# Reshaping an antibody interface on a pentapeptide repeat protein

The target is a pentapeptide repeat-containing protein from Cyanophyceae, possibly a single domain of it.

Target sequence: MDVEEFFRRYEAGERDFSGVDLSGANLEGVVLEDVNFVGADLSGASLCEASLNRVDLSKAELSGASFSEAGLVEVNLTGAILTNTFFGEPCMRRVNLTRVDLSEVNILWIENERRIKGIILCDTTMPDGTIRNDHCI

Starting antibody Fv: VH: EVQLVESGGGLVQPDGSLRLSCAVSGYSSIYGFVMNWIRQTPGKGLEWVASVDHKDEKYYNPSVKGRITISRDGSKNTFYLQMNSLRAEDTAVYYCAKLHSMEGFSRFDVWGQGTLVTVSS VL: DIQLTQSPSSLSASVGDRVTITCRASKSLIYDDNDALNWYQQKPGRAPKLLIYAADELDSGVPSRFSGSGSGTDFTLTISSLQPEDFATYYCQQRLDPPSTFGQGTKVEIK

Computed backbone of the complex, before any changes:
Amino acid sequence: MDVEEFFRRYEAGERDFSGVDLSGANLEGVVLEDVNFVGADLSGASLCEASLNRVDLSKAELSGASFSEAGLVEVNLTGAILTNTFFGEPCMRRVNLTRVDLSEVNILWIENERRIKGIILCDTTMPDGTIRNDHCI
Amino acid sequence: EVQLVESGGGLVQPDGSLRLSCAVSGYSSIYGFVMNWIRQTPGKGLEWVASVDHKDEKYYNPSVKGRITISRDGSKNTFYLQMNSLRAEDTAVYYCAKLHSMEGFSRFDVWGQGTLVTVSS
Amino acid sequence: DIQLTQSPSSLSASVGDRVTITCRASKSLIYDDNDALNWYQQKPGRAPKLLIYAADELDSGVPSRFSGSGSGTDFTLTISSLQPEDFATYYCQQRLDPPSTFGQGTKVEIK
């Protein structure tokens, strides 16, 4: 699915894009709100400076994607694949990182209390190889 | 890098009409953008005029409602401000500005250089 | 509409001075543990440029001599050591309630 088709359907009221192929998509600076991207392929996509509000990215393919300077509010990344994913300086509120492997992600931003609040760490692999279970239910 | 360039300003008579354009470059598509028009006068400072959001929903300042229409043309990567029944108080520099719409953190992160609209008195 | 009142309307300062500008809102700007208040810089003949959002978050590429503080109704922009390029007008903006509104501006002049 190309970006124009995605937004045409989104503007028509569609919100369920589970399993969609948006690999390599240019989504720089866009606003995504109330979107189901469960199992979507966003590999190599650019989400630089994007705003994601209430987006479900669980089990999504995000390998090689970029979130540099992105804003994420109530985003579910449970089980997402983040191999070589770039986060630059993101801003996060209530992001679920359950079963995410961060071993190839620079996490200095994850300890930035001014930018990062309310993250969920459960069975989350940190860059040093340790597993965090801070917020398991 | 996203850049915004306004055009279409100029001198217009009272009750006249003018269409302003905001051309977007450095990006292949304007789908998903939230765009705003903001105007500036020496006496009133900065005033928000109109918005079109990522769902193509449109919002207007009550001071201009019924006289001004915001729109976009994705095929031209351009946003428009159609201004009708112009008054002396509409004389201003008009900016288009892109919204970073993270909830609780929204702000105008990219601005154009502005275009001057002068309504002769 | 939420009104924003900046103080002072103008000031003169020397390079190296600490400069503070205040913005007062007619109602609390708290949203979800953050304050919906932004600061912009505008140089003569140029468009506004974002400096700070959410009261205290520096925009990417903004020099660290700029900082924001305050909460609720009272906010402050601080320039810790004024530089020649900081000669400009500064605006606060609220984005809690439509219509979004701006302060009247504070002009910073170099002595």

Residues are numbered sequentially along each chain, not by an antibody scheme. All structures and binding effects here are computed, and none has been tested experimentally.

The starting design sits mostly on its heavy chain. CDR-H1 lies along the target's Asn26 to Val31, while heavy-chain His54 and Lys55 in CDR-H2 meet target Glu33. CDR-H3 stretches from target Ser51 toward Cys91 and Arg93, and the light chain reaches target Arg93, Arg94 and Arg114.

Each mutant is built on and compared with the reference, the best design so far.

## 1. CDR-H1, CDR-L1 and CDR-L2

The variant with heavy-chain F33S and light-chain D32Y/D56K/L58Y shows reduced predicted binding. Heavy-chain Phe33 packs against target Gly29 and Val30, whereas the small serine only grazes Gly29. Nearby, heavy-chain Tyr27 loses its backbone-directed hydrogen bonds to target Asn26 and Glu28.

Light-chain Tyr32 gives up the aspartate's salt bridge to target Arg94, and light-chain positions 56 and 58 offer little contact before or after. Lost packing and lost charge pairing are both plausible causes.

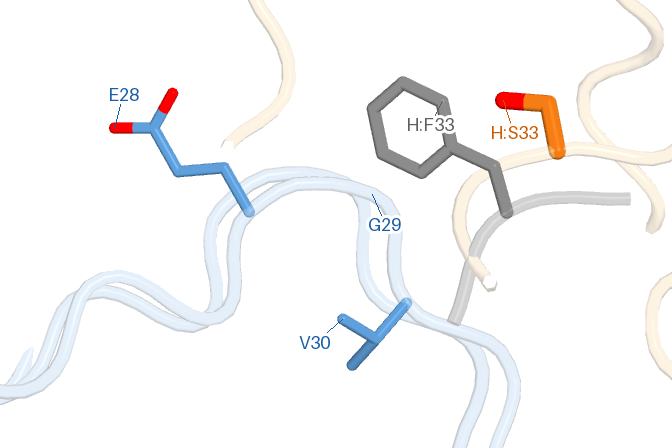
Heavy-chain F33S near target Glu28, Gly29 and Val30, with the old side chain in gray, the new one in orange and target residues in blue. In every panel, a dashed line is a polar contact in that particular model; the description keeps to bonds found in a majority of the models.

## 2. CDR-L1

Introduced into the reference, light-chain D32W/N34W produces a large loss in predicted binding. The original Asp32 forms a salt bridge with target Arg94, and Asn34 hydrogen-bonds to target Arg93. The mutant cannot be placed reliably, so its contacts are unknown. Bulky indole rings may be poor replacements for small polar groups beside these arginines.

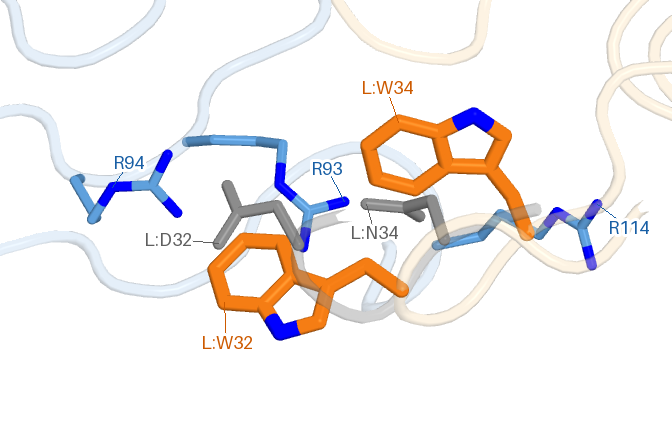
Light-chain D32W/N34W with target Arg93, Arg94 and Arg114.

## 3. CDR-H1 and CDR-L1

Heavy-chain S28P with light-chain I30L/D33G is predicted to be favorable for binding. Heavy-chain position 28 trades a glancing contact with target Asn26 for one with Glu4. Light-chain Leu30 stays clear of the target, and light-chain Gly33 only brushes target Arg114.

The contacts do not explain the gain, and some are even lost, including heavy-chain Met102's backbone hydrogen bond to target Ser51. Proline restricts a backbone and glycine frees it, so loop shape may be involved. This mutant becomes the reference.

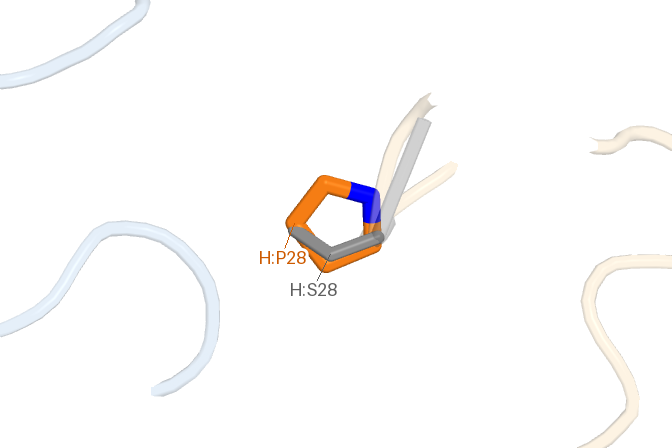
Heavy-chain S28P, with the old binder overlaid on the new pose and no target residue close enough to draw.

## 4. CDR-H2 and CDR-H3

Relative to the reference, heavy-chain H54M/H100T greatly weakens the modeled association. His54 rests against target Val31 and Glu33 and hydrogen-bonds to the latter. Heavy-chain His100 lies against target Glu49 and bonds to its backbone.

No trustworthy pose emerges for the mutant. Methionine has no side-chain hydrogen-bond donor and threonine has a shorter reach than histidine, so either could be responsible.

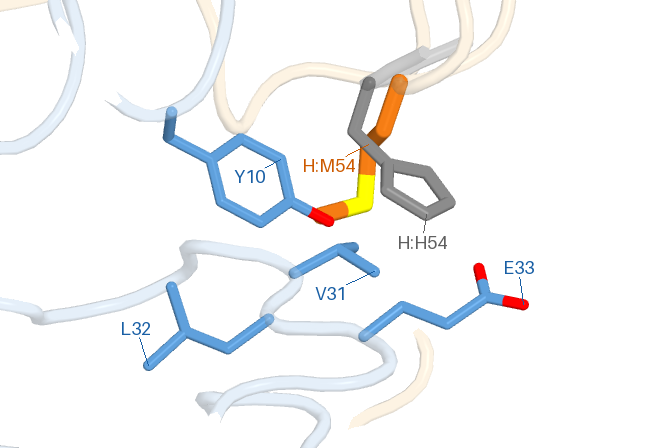
Heavy-chain H54M overlaid on the earlier design's pose, with target Tyr10, Val31, Leu32 and Glu33.

## 5. CDR-H3 and CDR-L2

The heavy-chain S101I, light-chain D59H variant is a stronger predicted binder than the reference. Heavy-chain Ser101 offers a backbone hydrogen bond to target Ser51, while isoleucine instead packs against Val31 and Ser51. Light-chain position 59 makes no lasting contact in either form.

The rest of CDR-H3 adjusts. Met102 moves from target Gly71 and Val73 toward Glu69, heavy-chain Glu103 gains a backbone hydrogen bond to target Arg93, and heavy-chain Phe105 reaches target Arg114. A better-seated loop is a plausible explanation, and both substitutions carry forward.

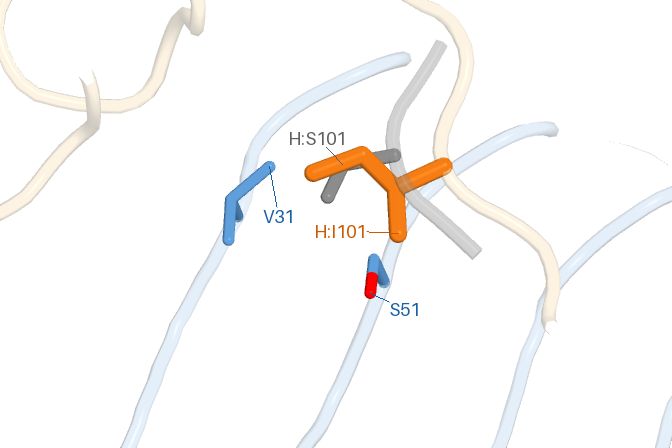
Heavy-chain S101I with target Val31 and Ser51.

## 6. CDR-H3, light-chain framework and CDR-L2

The variant with heavy-chain K98R and light-chain Y53W/D56S shows sharply reduced predicted binding. Light-chain Tyr53 hydrogen-bonds to target Glu69 and Arg115, but tryptophan merely packs against Cys91 and Arg115. Light-chain Asp56 has a salt bridge to target Arg114, which serine reduces to a hydrogen bond.

Heavy-chain position 98 only skims the target with either side chain, while heavy-chain Ile101 loses its packing. The missing hydroxyl and negative charge are likely contributors.

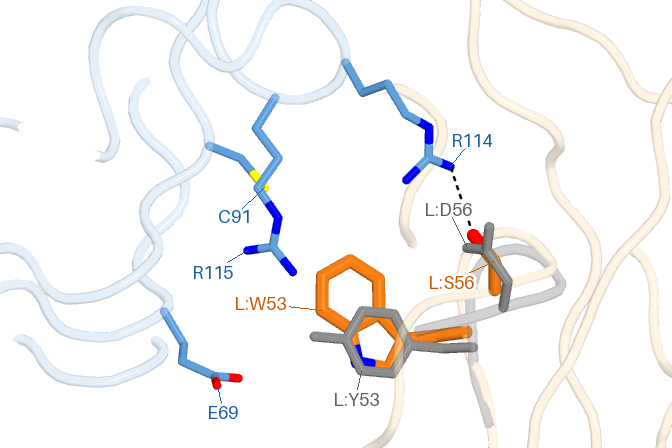
Light-chain Y53W/D56S with target Glu69, Cys91, Arg114 and Arg115.

## 7. Across the heavy-chain loops

Introduced into the reference, heavy-chain G32L/F33M/K55R/M102Q produces a gain in predicted binding. Leucine keeps the glycine's backbone hydrogen bond to target Val31 and adds packing against target Phe7, Tyr10, Val30 and Leu32. Heavy-chain Met33 makes less contact than phenylalanine did, and heavy-chain Arg55 preserves the salt bridge to target Glu33.

In CDR-H3, Met102 only packs against target Glu69, Pro90 and Cys91. Glutamine is similar in length, but its amide can hydrogen-bond, and the residue now bonds to the backbone of target Glu69, Ala70 and Glu89. The added packing and polar contacts both look useful, though their effects cannot be separated. This is the new reference.

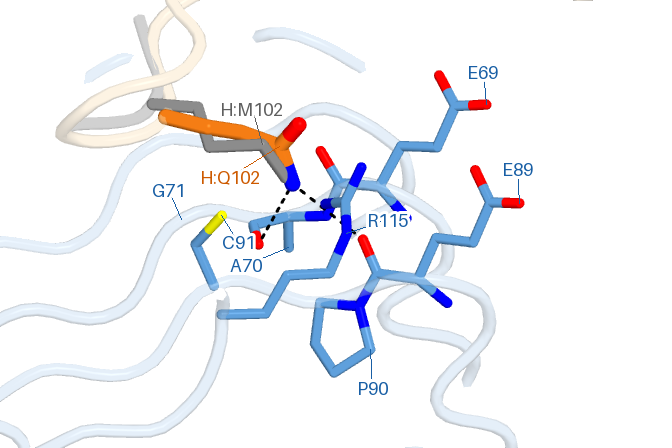
Heavy-chain M102Q among target Glu69, Ala70, Gly71, Glu89, Pro90, Cys91 and Arg115.

## 8. CDR-H1 and CDR-H2

Heavy-chain L32F/H54M is predicted to be strongly unfavorable for binding. Phenylalanine retains the leucine's contacts and also packs on target Val31. Methionine still lies against target Val31 and Glu33, but the histidine's hydrogen bond to Glu33 is gone.

H54M has now accompanied a large loss with different partners, which casts suspicion on it. Crowding by the larger ring at heavy-chain position 32 remains possible too.

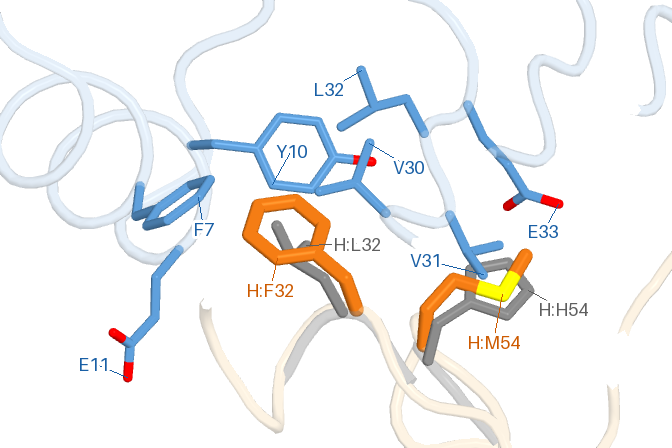
Heavy-chain L32F/H54M with target Phe7, Tyr10, Glu11 and Val30 through Glu33.

## 9. CDR-H1, CDR-H2, CDR-L1 and light-chain framework

Relative to the reference, heavy-chain P28V/H54R with light-chain D32W/Y53E greatly weakens the modeled association. All these positions touch the target in the reference. Heavy-chain Pro28 packs on target Phe7 and Val30, and heavy-chain His54 bonds to target Glu33. Light-chain Asp32 contacts target Lys117, and light-chain Tyr53 bonds to target Arg115.

The mutant's pose is too uncertain to interpret. Arginine near a glutamate and glutamate near an arginine look sensible on paper, but complementary charges do not rescue this combination.

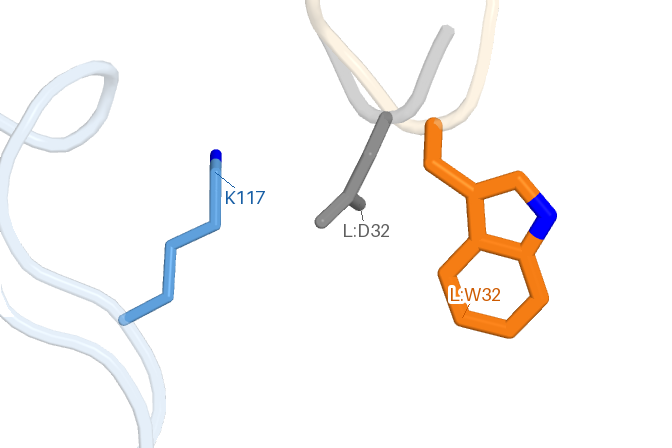
Light-chain D32W overlaid on the earlier design's pose, with target Lys117.

## 10. CDR-H1

The heavy-chain Y31N/M35W variant is a stronger predicted binder than the reference. Tyr31 only packs against target Glu11, while the smaller asparagine also hydrogen-bonds to it. Heavy-chain position 35 makes no steady target contact either way, though tryptophan could influence the loop from within.

Heavy-chain Pro28 gains packing against target Asn26, Leu27 and Glu28, as heavy-chain Tyr27 lets go of target Gly29. The new bond and the resettled loop may both help, and this mutant becomes the reference.

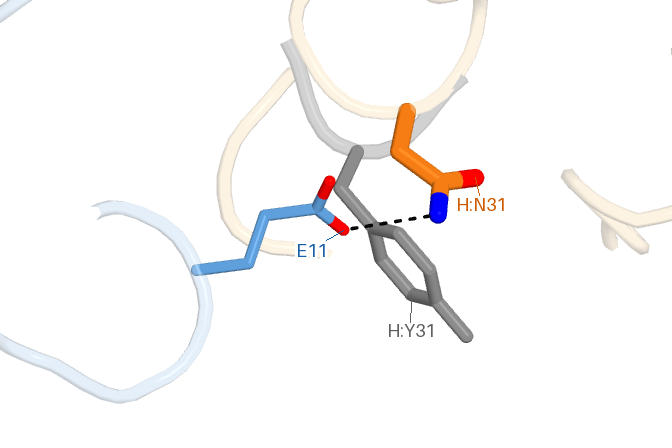
Heavy-chain Y31N with target Glu11.

## 11. CDR-H2 and CDR-H3

The heavy-chain H54W/I101T/Q102R variant shows reduced predicted binding. Tryptophan keeps the histidine's packing and its hydrogen bond to target Glu33, which may be why this loss is milder than with other mutants at position 54. Threonine exchanges the isoleucine's packing on target Ser51 for hydrogen bonds.

Heavy-chain Arg102 still bonds to the backbone of target Glu69 and Glu89, but loses Ala70 and brings a positive charge close to target Arg115. Heavy-chain Glu103 also loses its packing and backbone bond with target Arg93. Repulsion may be unsettling the loop.

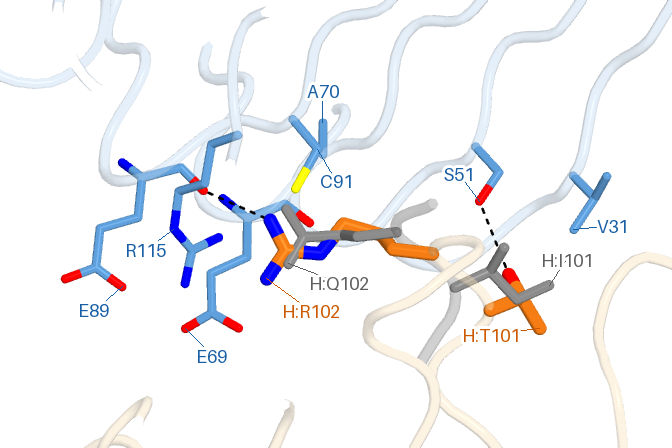
Heavy-chain I101T/Q102R with target Val31, Ser51, Glu69, Ala70, Glu89, Cys91 and Arg115.

## 12. CDR-H1, CDR-H3 and CDR-L1

Introduced into the reference, heavy-chain P28G/E103S/F105D with light-chain N34R produces a large loss in predicted binding. Glycine gives up most of the proline's packing around target Phe7 and Asn26 to Glu28. Serine forfeits the salt bridge to target Arg93, and aspartate loses the phenylalanine's packing on target Arg114 and Arg115 without pairing with either.

Light-chain Arg34 keeps the asparagine's bond to the backbone of target Arg114, but puts like charge beside Arg93 and Arg114. A new salt bridge from light-chain Asp32 to target Arg93 apparently cannot compensate.

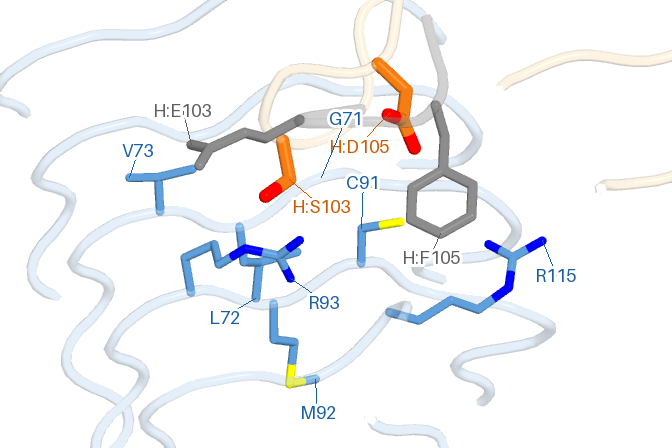
Heavy-chain E103S/F105D with target Gly71 through Val73, Cys91 through Arg93, and Arg115.

## 13. CDR-H1 and CDR-H3

Heavy-chain N31Y/L32G/M33F/Q102E is predicted to be strongly unfavorable for binding. The CDR-H1 substitutions restore the starting residues, removing the asparagine that bonds to target Glu11, the leucine that packs around target Phe7, and the methionine on target Gly29.

No dependable pose is found, so any explanation is tentative. Glutamate resembles glutamine in shape, but its charged side chain cannot donate hydrogen bonds to backbone carbonyls and might be repelled by target Glu69 and Glu89.

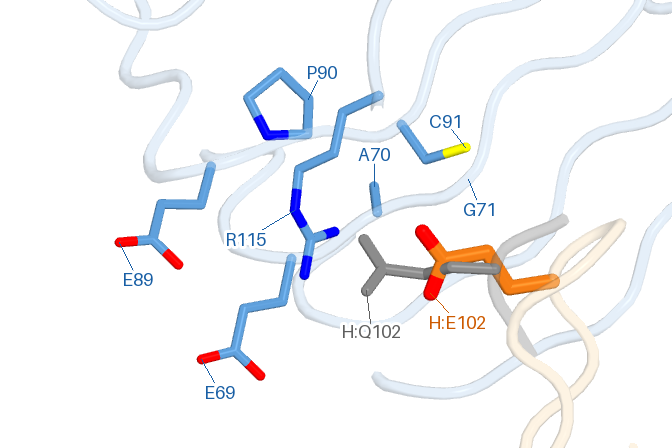
Heavy-chain Q102E among target Glu69, Ala70, Gly71, Glu89, Pro90, Cys91 and Arg115.

## 14. CDR-H3

Relative to the reference, heavy-chain Q102L/E103F/F105L greatly weakens the modeled association. Leu102 loses the glutamine's hydrogen bonds and packs only on target Cys91. Phe103 lies against target Val73, Cys91 and Arg93 but cannot form the glutamate's salt bridge. Leu105 makes only faint contact where phenylalanine rested on target Arg114 and Arg115. Hydrophobic contact seems a poor substitute for specific polar pairing here.

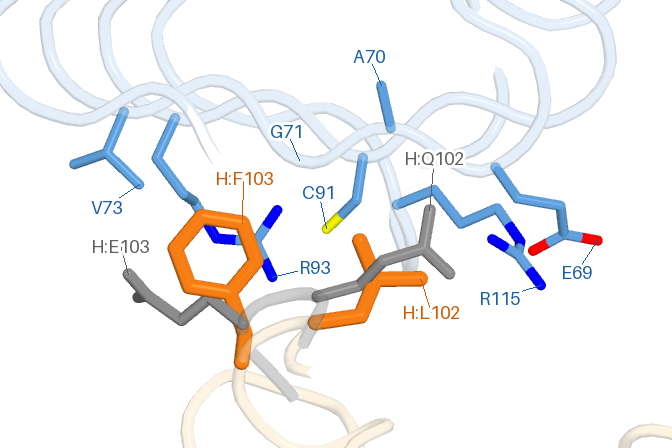
Heavy-chain Q102L/E103F with target Glu69, Ala70, Gly71, Val73, Cys91, Arg93 and Arg115.

## The best design

Mutant 10 is the best overall, with a confidently modeled interface and far better predicted binding than the start. It carries heavy-chain S28P/Y31N/G32L/F33M/M35W/K55R/S101I/M102Q and light-chain I30L/D33G/D59H.

Final sequence: VH: EVQLVESGGGLVQPDGSLRLSCAVSGYPSINLMVWNWIRQTPGKGLEWVASVDHRDEKYYNPSVKGRITISRDGSKNTFYLQMNSLRAEDTAVYYCAKLHIQEGFSRFDVWGQGTLVTVSS VL: DIQLTQSPSSLSASVGDRVTITCRASKSLLYDGNDALNWYQQKPGRAPKLLIYAADELHSGVPSRFSGSGSGTDFTLTISSLQPEDFATYYCQQRLDPPSTFGQGTKVEIK

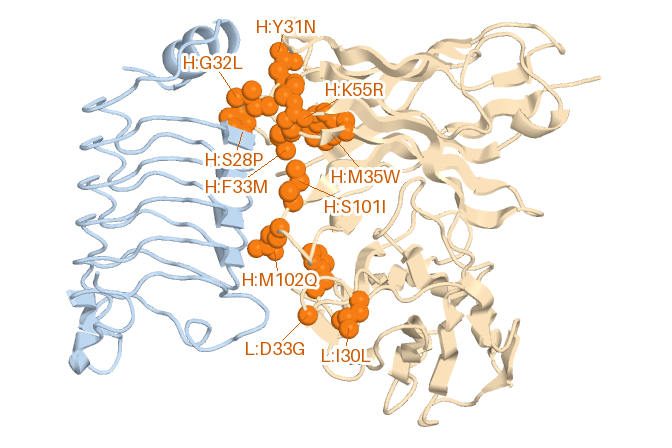
The final complex, with the target in pale blue, the binder in pale orange and side chains that differ from the start as orange spheres.

## What this target wants

Because substitutions always came in groups, these preferences are inferred from contacts and recurring patterns.

In CDR-H1, the predictions favor compact nonpolar side chains around target Phe7, with Pro28 also resting on target Asn26 to Glu28 and heavy-chain Leu32 on target Tyr10 and Val30. A small polar residue, heavy-chain Asn31, suits target Glu11. In CDR-H2, they favor His54 as a hydrogen-bond donor and a positive charge at position 55, both facing target Glu33.

In CDR-H3, they favor Ile101 packed on target Ser51, and a neutral amide at heavy-chain 102 for the backbone of target Glu69, Ala70 and Glu89. Heavy-chain 103 suits an acid facing target Arg93, and heavy-chain 105 an aromatic ring against target Arg114 and Arg115. Those same arginines are met by polar light-chain Asn34 and Tyr53 and acidic light-chain Asp56 and Glu57.

The predictions argue against replacing heavy-chain His54, putting bulky aromatics at light-chain 32 or 34, bringing positive charge near the target's arginine cluster, and trading the polar contacts of CDR-H3 for hydrophobic ones.